The target is a DUF2442 domain-containing protein from Clostridia, possibly a single domain of the full protein, and the binder is an antibody Fv.

Target sequence: MIHMVPRPKEVKALEDYCLQVFFENGETKIYDMSALLEMPFYSKLKNKSLFNTVKVKDITLEWATGQDICPDELYNNSRSF

Starting design: VH: EVQLVESGGGLVQPGGSLRLSCAASGFTSDFSVTHWVRQAPGKGLEWVASILTDVGIISYADSVKGRFTISADTSKNTAYLQMNSLRAEDTAVYYCAREYTVTMAYWGQGTLVTVSS VL: DIQMTQSPSSLSASVGDRVTITCRASQSINNFLAWYQQKPGKAPKLLIYSASRLRSGVPSRFSGSRSGTDFTLTISSLQPEDFATYYCQQSSEVPETFGQGTKVEIK

Modelled complex:
Amino acid sequence: MIHMVPRPKEVKALEDYCLQVFFENGETKIYDMSALLEMPFYSKLKNKSLFNTVKVKDITLEWATGQDICPDELYNNSRSF
Amino acid sequence: EVQLVESGGGLVQPGGSLRLSCAASGFTSDFSVTHWVRQAPGKGLEWVASILTDVGIISYADSVKGRFTISADTSKNTAYLQMNSLRAEDTAVYYCAREYTVTMAYWGQGTLVTVSS
Amino acid sequence: DIQMTQSPSSLSASVGDRVTITCRASQSINNFLAWYQQKPGKAPKLLIYSASRLRSGVPSRFSGSRSGTDFTLTISSLQPEDFATYYCQQSSEVPETFGQGTKVEIK
Repeated sequence: MIHMVPRPKEVKALEDYCLQVFFENGETKIYDMSALLEMPFYSKLKNKSLFNTVKVKDITLEWATGQDICPDELYNNSRSF
Repeated sequence: EVQLVESGGGLVQPGGSLRLSCAASGFTSDFSVTHWVRQAPGKGLEWVASILTDVGIISYADSVKGRFTISADTSKNTAYLQMNSLRAEDTAVYYCAREYTVTMAYWGQGTLVTVSS
Repeated sequence: DIQMTQSPSSLSASVGDRVTITCRASQSINNFLAWYQQKPGKAPKLLIYSASRLRSGVPSRFSGSRSGTDFTLTISSLQPEDFATYYCQQSSEVPETFGQGTKVEIK
């Protein structure tokens, strides 16, 4: 049995390095990138111009510089409203 | 410099209404999550309501649902809490707070609401 | 709803003491845990966010840690300005909930 988290449909980059994510199940959640930005893989995204390139790709999000986020991480570690 | 200023508190009889305002200045984003948090005299902090201003998503504590309405006017950088059908247990200092990194990073000074016969 | 159980409710300590305050969440909240300091007549002040990240401008004697659903705020060497009430708060889901508070008093 395969359990899949809802896919993102839309994303908006926020000034505080959070992401507002709209999911296919109708939820809107906030994902905080602050911890990931301290990791070398994500650290160049501290540049706001690069951070703002985030878009939905397939089952997750991707930045123009090639970074993506694990779909489970994105959904399960986002704050609900 | 970032600043939040609450206003609109006062003395009101049970069943009455008050409208609180939270004026924001110094923020670089027109997008925010704004919270109202209250603290009864000598008691702890209680979350009351939140609004995600860009999309208008609103949540309330069960204790205030149907009586309080949170709203925002982004052109004035101001959030509001309309409080109707006030009860003695609503007596508290009401704080507005603005979220940063999914936490209440910025707080106003608070405004006192007293509901008393 | 998520209950935040904070302990102790109060403590007495001397300047220079190491102080620990704990919060337990009734279910997983991941790292959506903040610590606030509040002095009488003042608004709460954010100290720690994301369980362990120190807010800019907060002294390094403050630290936060997580073990599962148990969270700890530590003040490594208590200073006179640290006598206050401390609150934990979860922001994982609404309704957002605070611990009951811990009053730190001078011995």

The site spans strand residues (K12, L14, C18, Q20, F22, T28, K29, I30, D32), helical residues (S34, A35, E38, N76, N77), the E15–D16 loop and the C-terminal tail from S78 to F81. Binder residues are marked VH or VL, and unmarked residues are the target's. Numbering runs sequentially along each chain and follows no antibody scheme. All structures and binding outcomes here come from a prediction model, not from measurement. The starting design is the first lead.

Round 1 makes the substitution VH T101L in CDR-H3, and predicted binding is unchanged. The threonine hydrogen-bonds to D16 through its backbone. Leucine keeps that bond and adds side-chain packing against D16, to no evident benefit, so the lead stays as it is.

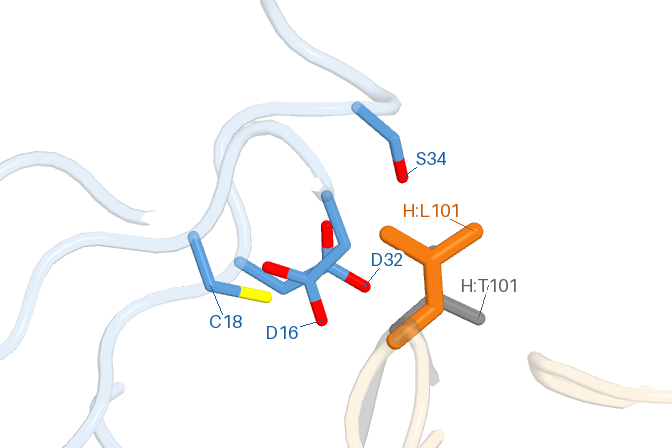
VH T101L near target D16, C18, D32 and S34, with the old side chain gray, the new one orange and target residues blue. The close-ups each come from a single predicted structure, whose polar contacts are dashed; some don't hold up in repeat predictions, and the text doesn't count them.

Round 2 tries VH L52Y in CDR-H2, and the design is far less likely to bind, by the model. The leucine rests against the ring of F81, while the tyrosine variant cannot be placed with confidence. A larger, rigid side chain with a hydroxyl may not fit this nonpolar contact.

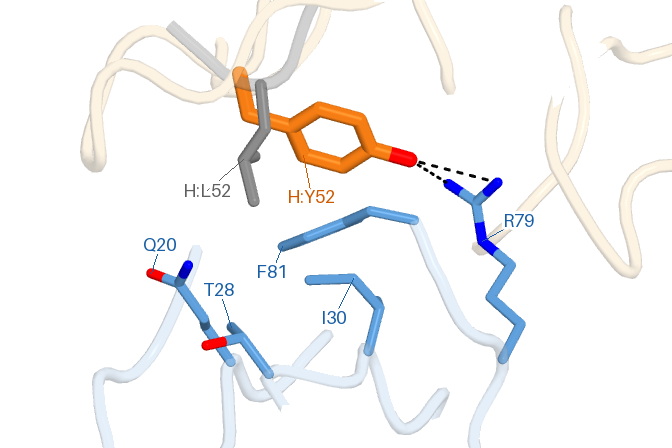
VH L52Y with target Q20, T28, I30, R79 and F81.

In round 3, VL R53E in CDR-L2 sharply reduces predicted binding. The arginine lies against S34, and with glutamate no reliable complex emerges. The acidic D32 and E38 are nearby, so reversing the charge plausibly turns attraction into repulsion.

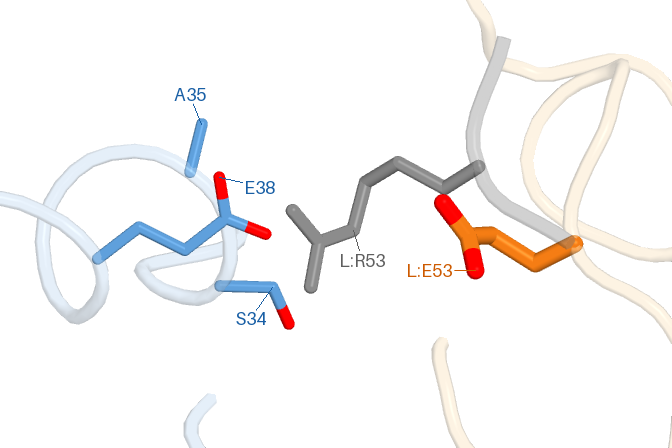
VL R53E beside target S34, A35 and E38.

Round 4 tests VH L52H, and predicted binding is much reduced. Leucine's contact with F81 gives way to an uncertain pose. Histidine is smaller than tyrosine but also flat and partly polar, which suggests that this position prefers an aliphatic side chain.

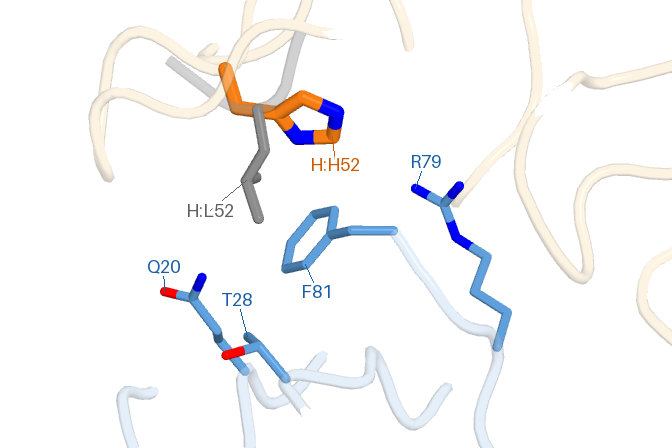
VH L52H with target Q20, T28, R79 and F81.

With VH E99W in CDR-H3, round 5 gives a design the model finds far less likely to bind. The glutamate forms a salt bridge with R79. Tryptophan removes that charge and adds considerable bulk, and the model no longer settles on a binding mode.

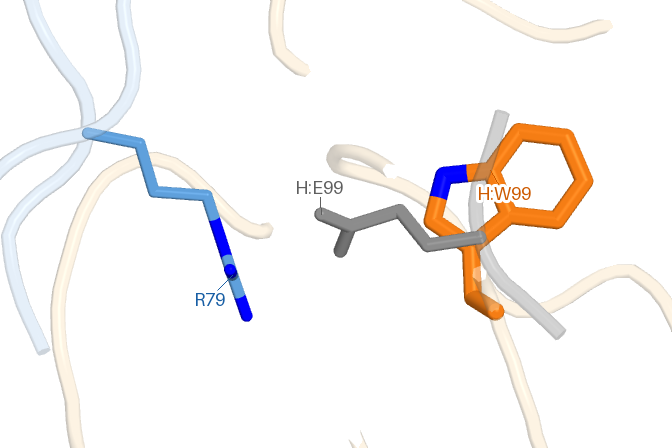
VH E99W and target R79.

Round 6 introduces VL V94I in CDR-L3, and predicted binding is about the same. Isoleucine touches F81 just as valine does, while elsewhere VH V55 loses contact with F22. Either branched hydrophobic residue appears to serve, and valine is retained.

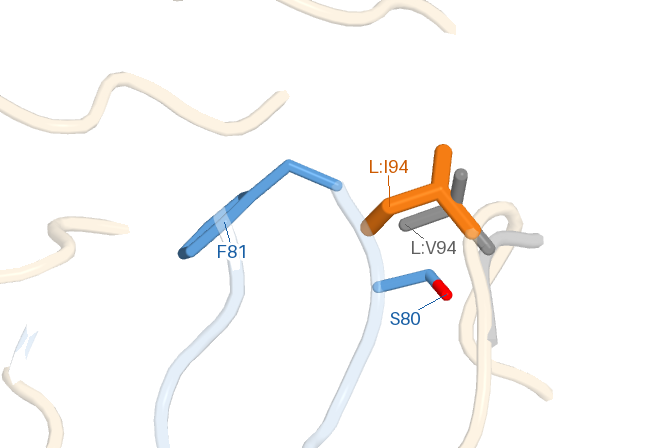
VL V94I next to target S80 and F81.

In round 7, VL S50G in CDR-L2 leaves predicted binding essentially unchanged. The serine only grazes D32, and glycine makes no consistent contact with the target. This side chain seems to contribute little in the current lead, which keeps it.

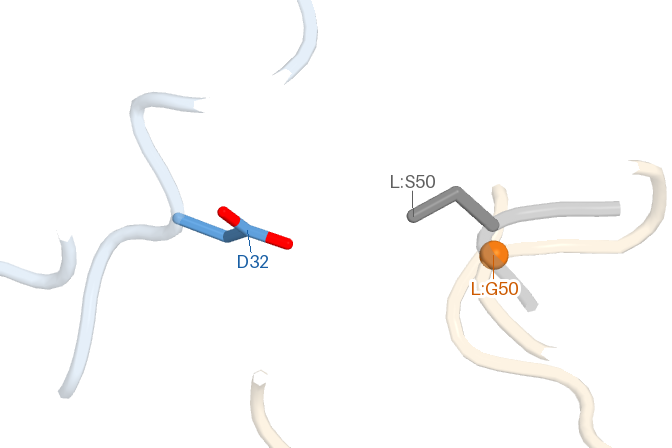
VL S50G and target D32.

Round 8 substitutes VL N30E in CDR-L1, and predicted binding falls steeply. The asparagine hydrogen-bonds to N77 and to the backbone of N76, whereas the glutamate variant has no dependable pose. A negative charge may be unwelcome at the end of this helix, where backbone carbonyls tend to be exposed.

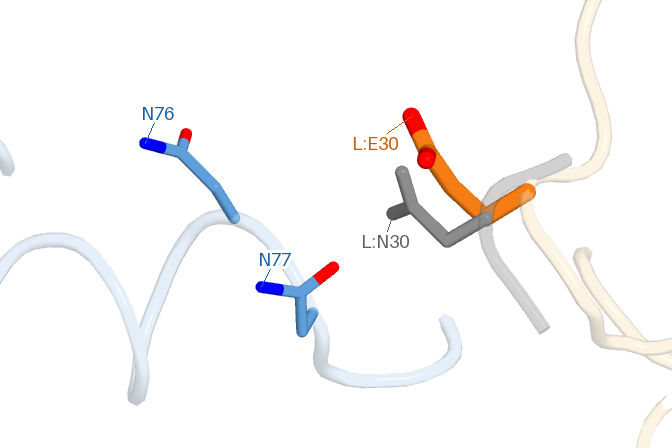
VL N30E beside target N76 and N77.

Round 9 brings VH T101E, which is much less likely to bind, by the model. The backbone bond to D16 can no longer be confirmed, because the whole pose becomes uncertain. Since leucine is tolerated here, the likely problem is a carboxylate placed near D16 and D32.

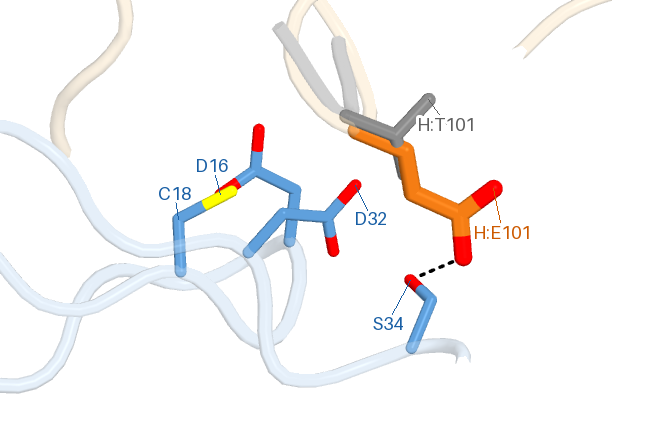
VH T101E among target D16, C18, D32 and S34.

In round 10, VH F31L in CDR-H1 reduces predicted binding. The phenylalanine lies across L14 and Q20, and the leucine variant is not docked with any certainty. Leucine is still hydrophobic, so the broad face of the ring may be what this strand surface needs.

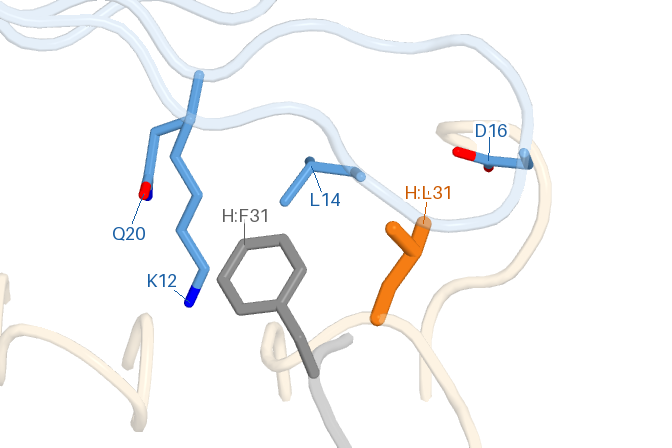
VH F31L with target K12, L14, D16 and Q20.

Round 11 tries VH S59D in CDR-H2, and predicted binding is greatly reduced. The serine only brushes F81, yet aspartate leaves the model without a trustworthy complex. So slight a contact does not explain the loss, though a charge beside the nonpolar ring could be costly.

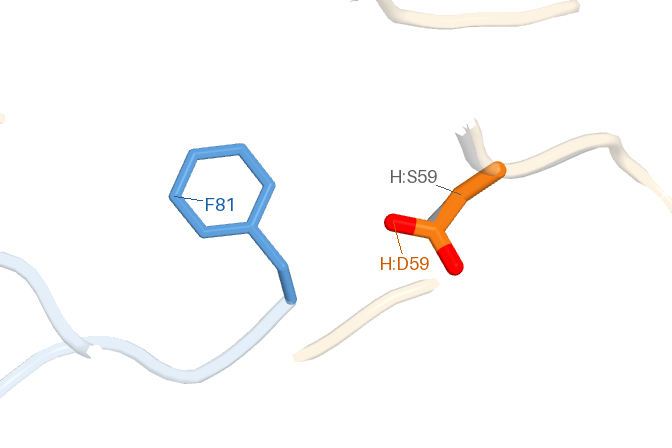
VH S59D near target F81, with the variant laid onto the earlier design's pose.

Round 12 makes VL F32T in CDR-L1, and the model rates the design far less likely to bind. The phenylalanine packs along N77, S78 and R79, and with threonine the pose is unresolved. A small polar side chain probably cannot replace the ring as a support for this stretch.

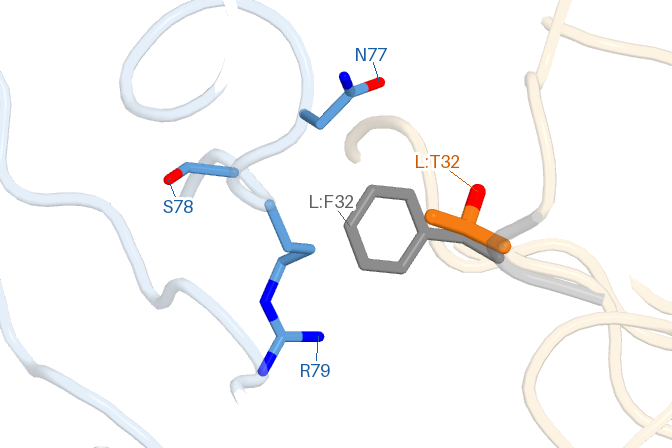
VL F32T near target N77, S78 and R79, with the variant superposed on the earlier design's pose.

In round 13, VH E99F strongly reduces predicted binding. As with tryptophan, the glutamate's salt bridge to R79 is removed and no convincing complex forms. Aromatic rings can stack on arginine, but neither stands in for the acid here, whether through lost charge or added bulk.

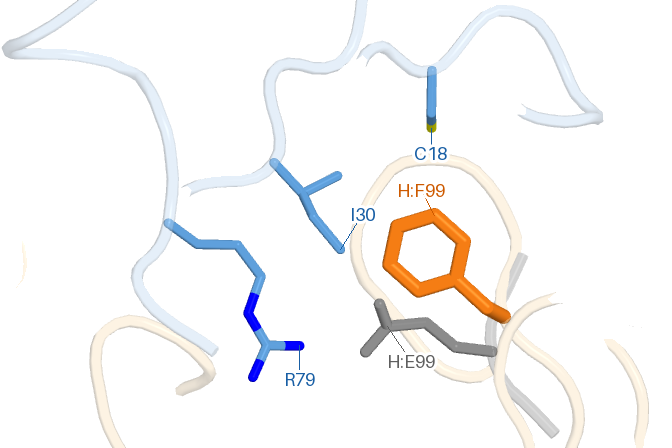
VH E99F with target C18, I30 and R79.

Round 14 tests VL N30M, and predicted binding is improved. Asparagine's hydrogen bonds to N76 and N77 are replaced by methionine packing on N77, while VL F32 shifts from N77 and S78 toward D32. Those hydrogen bonds are evidently dispensable, so the glutamate result more likely reflects charge, with a neutral, flexible side chain suiting the spot. This variant becomes the current lead.

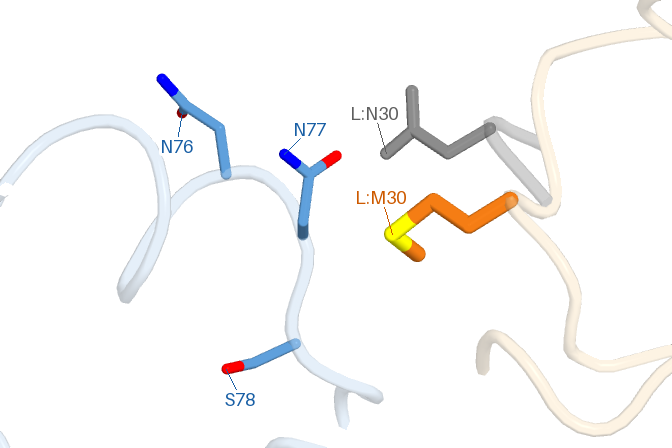
VL N30M beside target N76, N77 and S78.

Round 15 adds VL S92K in CDR-L3, and the design is more likely to bind, by the model. The serine pairs with S80 backbone to backbone. Lysine preserves that bond, lies along N77 and S78, and hydrogen-bonds to the backbone of S78. Its long chain and terminal amine seem well matched to the tail, even though the salt bridge from VH D54 to K12 drops out. VL K92 joins VL M30 in the current lead.

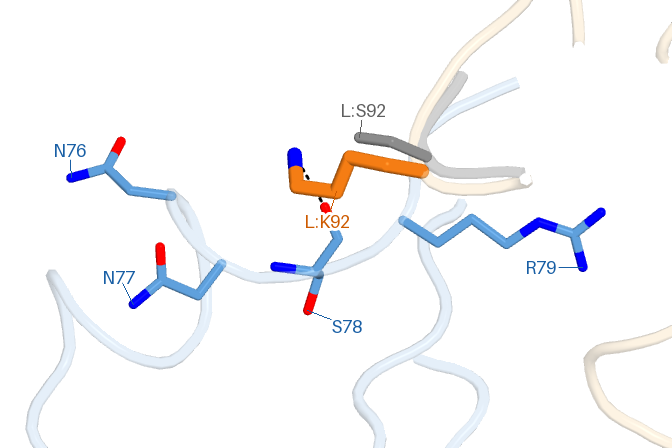
VL S92K with target N76, N77, S78 and R79.

In round 16, VL N31Y in CDR-L1 markedly reduces predicted binding. The asparagine is barely in reach of A35, while tyrosine hydrogen-bonds to the backbone of D32. VH D54 regains K12, and VH Y100 and VH T101 pick up contacts with D16. However, VL F32 loses D32, and VL K92 no longer packs on N77 and S78. The bulky ring may disturb the fit of VL, but these mixed changes do not account for so large a drop. The substitution is discarded.

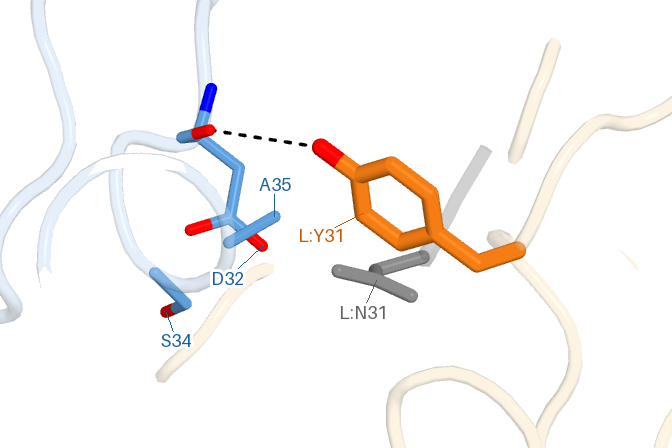
VL N31Y near target D32, S34 and A35.

Round 17 makes VL E96D in CDR-L3, and predicted binding is greatly improved. Both acids form a salt bridge with R79, but aspartate is shorter by a methylene. With it, VH E99 also packs against R79, VH Y100 meets D16, and the VH D54 bridge to K12 returns. VL F32 and VL S50 lose their contacts with D32, and VL K92 its packing on N77. One reading is that the shorter acid lets R79 seat better between the two chains. The current lead now carries VL D96 as well.

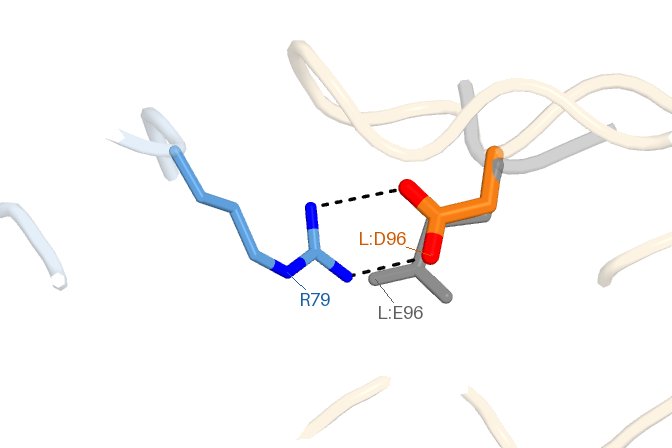
VL E96D and target R79.

Round 18 applies VH T101L to this lead, and predicted binding shows no real change. Leucine again keeps the backbone bond to D16 and adds packing there. Elsewhere, VL R53 trades a salt bridge with E38 for a hydrogen bond to S34, and VH F31 loses Q20. The extra bulk offers no apparent advantage in either background, so threonine stays.

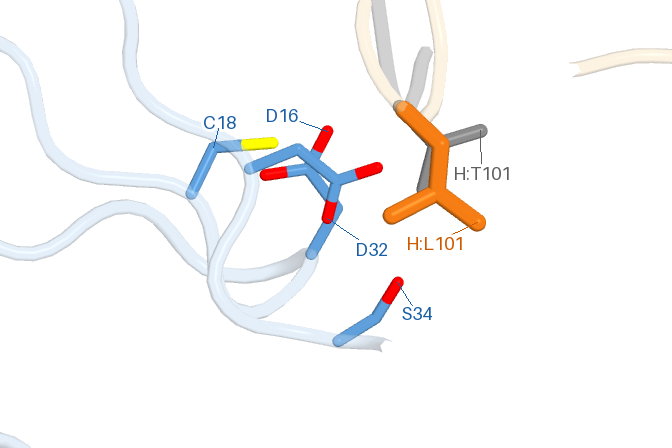
VH T101L in the current lead, with target D16, C18, D32 and S34.

The best design overall is the round 17 lead, carrying VL N30M, VL S92K and VL E96D with VH unaltered. By the model, it is far more likely to bind than the starting design, and its interface is predicted with confidence.

Final design: VH: EVQLVESGGGLVQPGGSLRLSCAASGFTSDFSVTHWVRQAPGKGLEWVASILTDVGIISYADSVKGRFTISADTSKNTAYLQMNSLRAEDTAVYYCAREYTVTMAYWGQGTLVTVSS VL: DIQMTQSPSSLSASVGDRVTITCRASQSIMNFLAWYQQKPGKAPKLLIYSASRLRSGVPSRFSGSRSGTDFTLTISSLQPEDFATYYCQQSKEVPDTFGQGTKVEIK

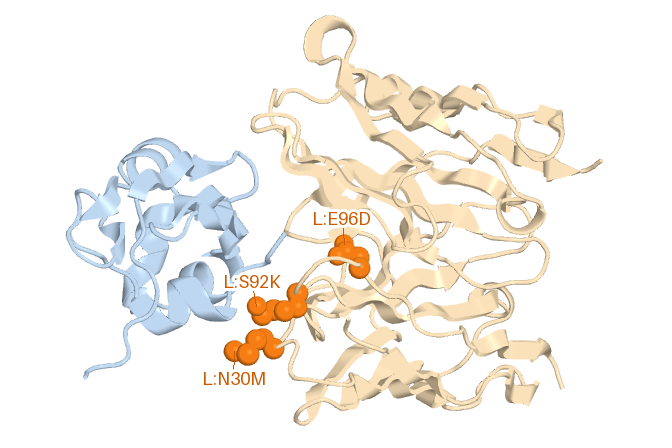
The whole final complex, with the target pale blue, the binder pale orange and side chains that differ from the start as orange spheres.

The predictions favor a binder built around the target's C-terminal tail. R79 is flanked by acids, glutamate at VH 99 and preferably aspartate at VL 96, with packing from VL F32 and VH V102 and a backbone hydrogen bond from VL S91. F81 takes aliphatic partners: VH V33, leucine at VH 52, and valine or isoleucine at VL 94. Lysine at VL 92 keeps the backbone pairing with S80 and reaches the backbones of N76 and S78, despite lying close to the like-charged K29. Neutral methionine is favored at VL 30, although it holds no steady contact in the final model.

Away from the tail, the model prefers phenylalanine at VH 31 over L14, Q20 and I30, and arginine at VL 53 opposite E38. VH D54 pairs with K12, and VH V55 and VH I57 cover F22 and T28, though these positions are untested. VH 101 binds D16 through its backbone and accepts threonine or leucine.

The predictions argue against acids at VH 59, VH 101, VL 30 and VL 53, against rings at VH 52, VH 99 and VL 31, and against shrinking the phenylalanines at VH 31 and VL 32.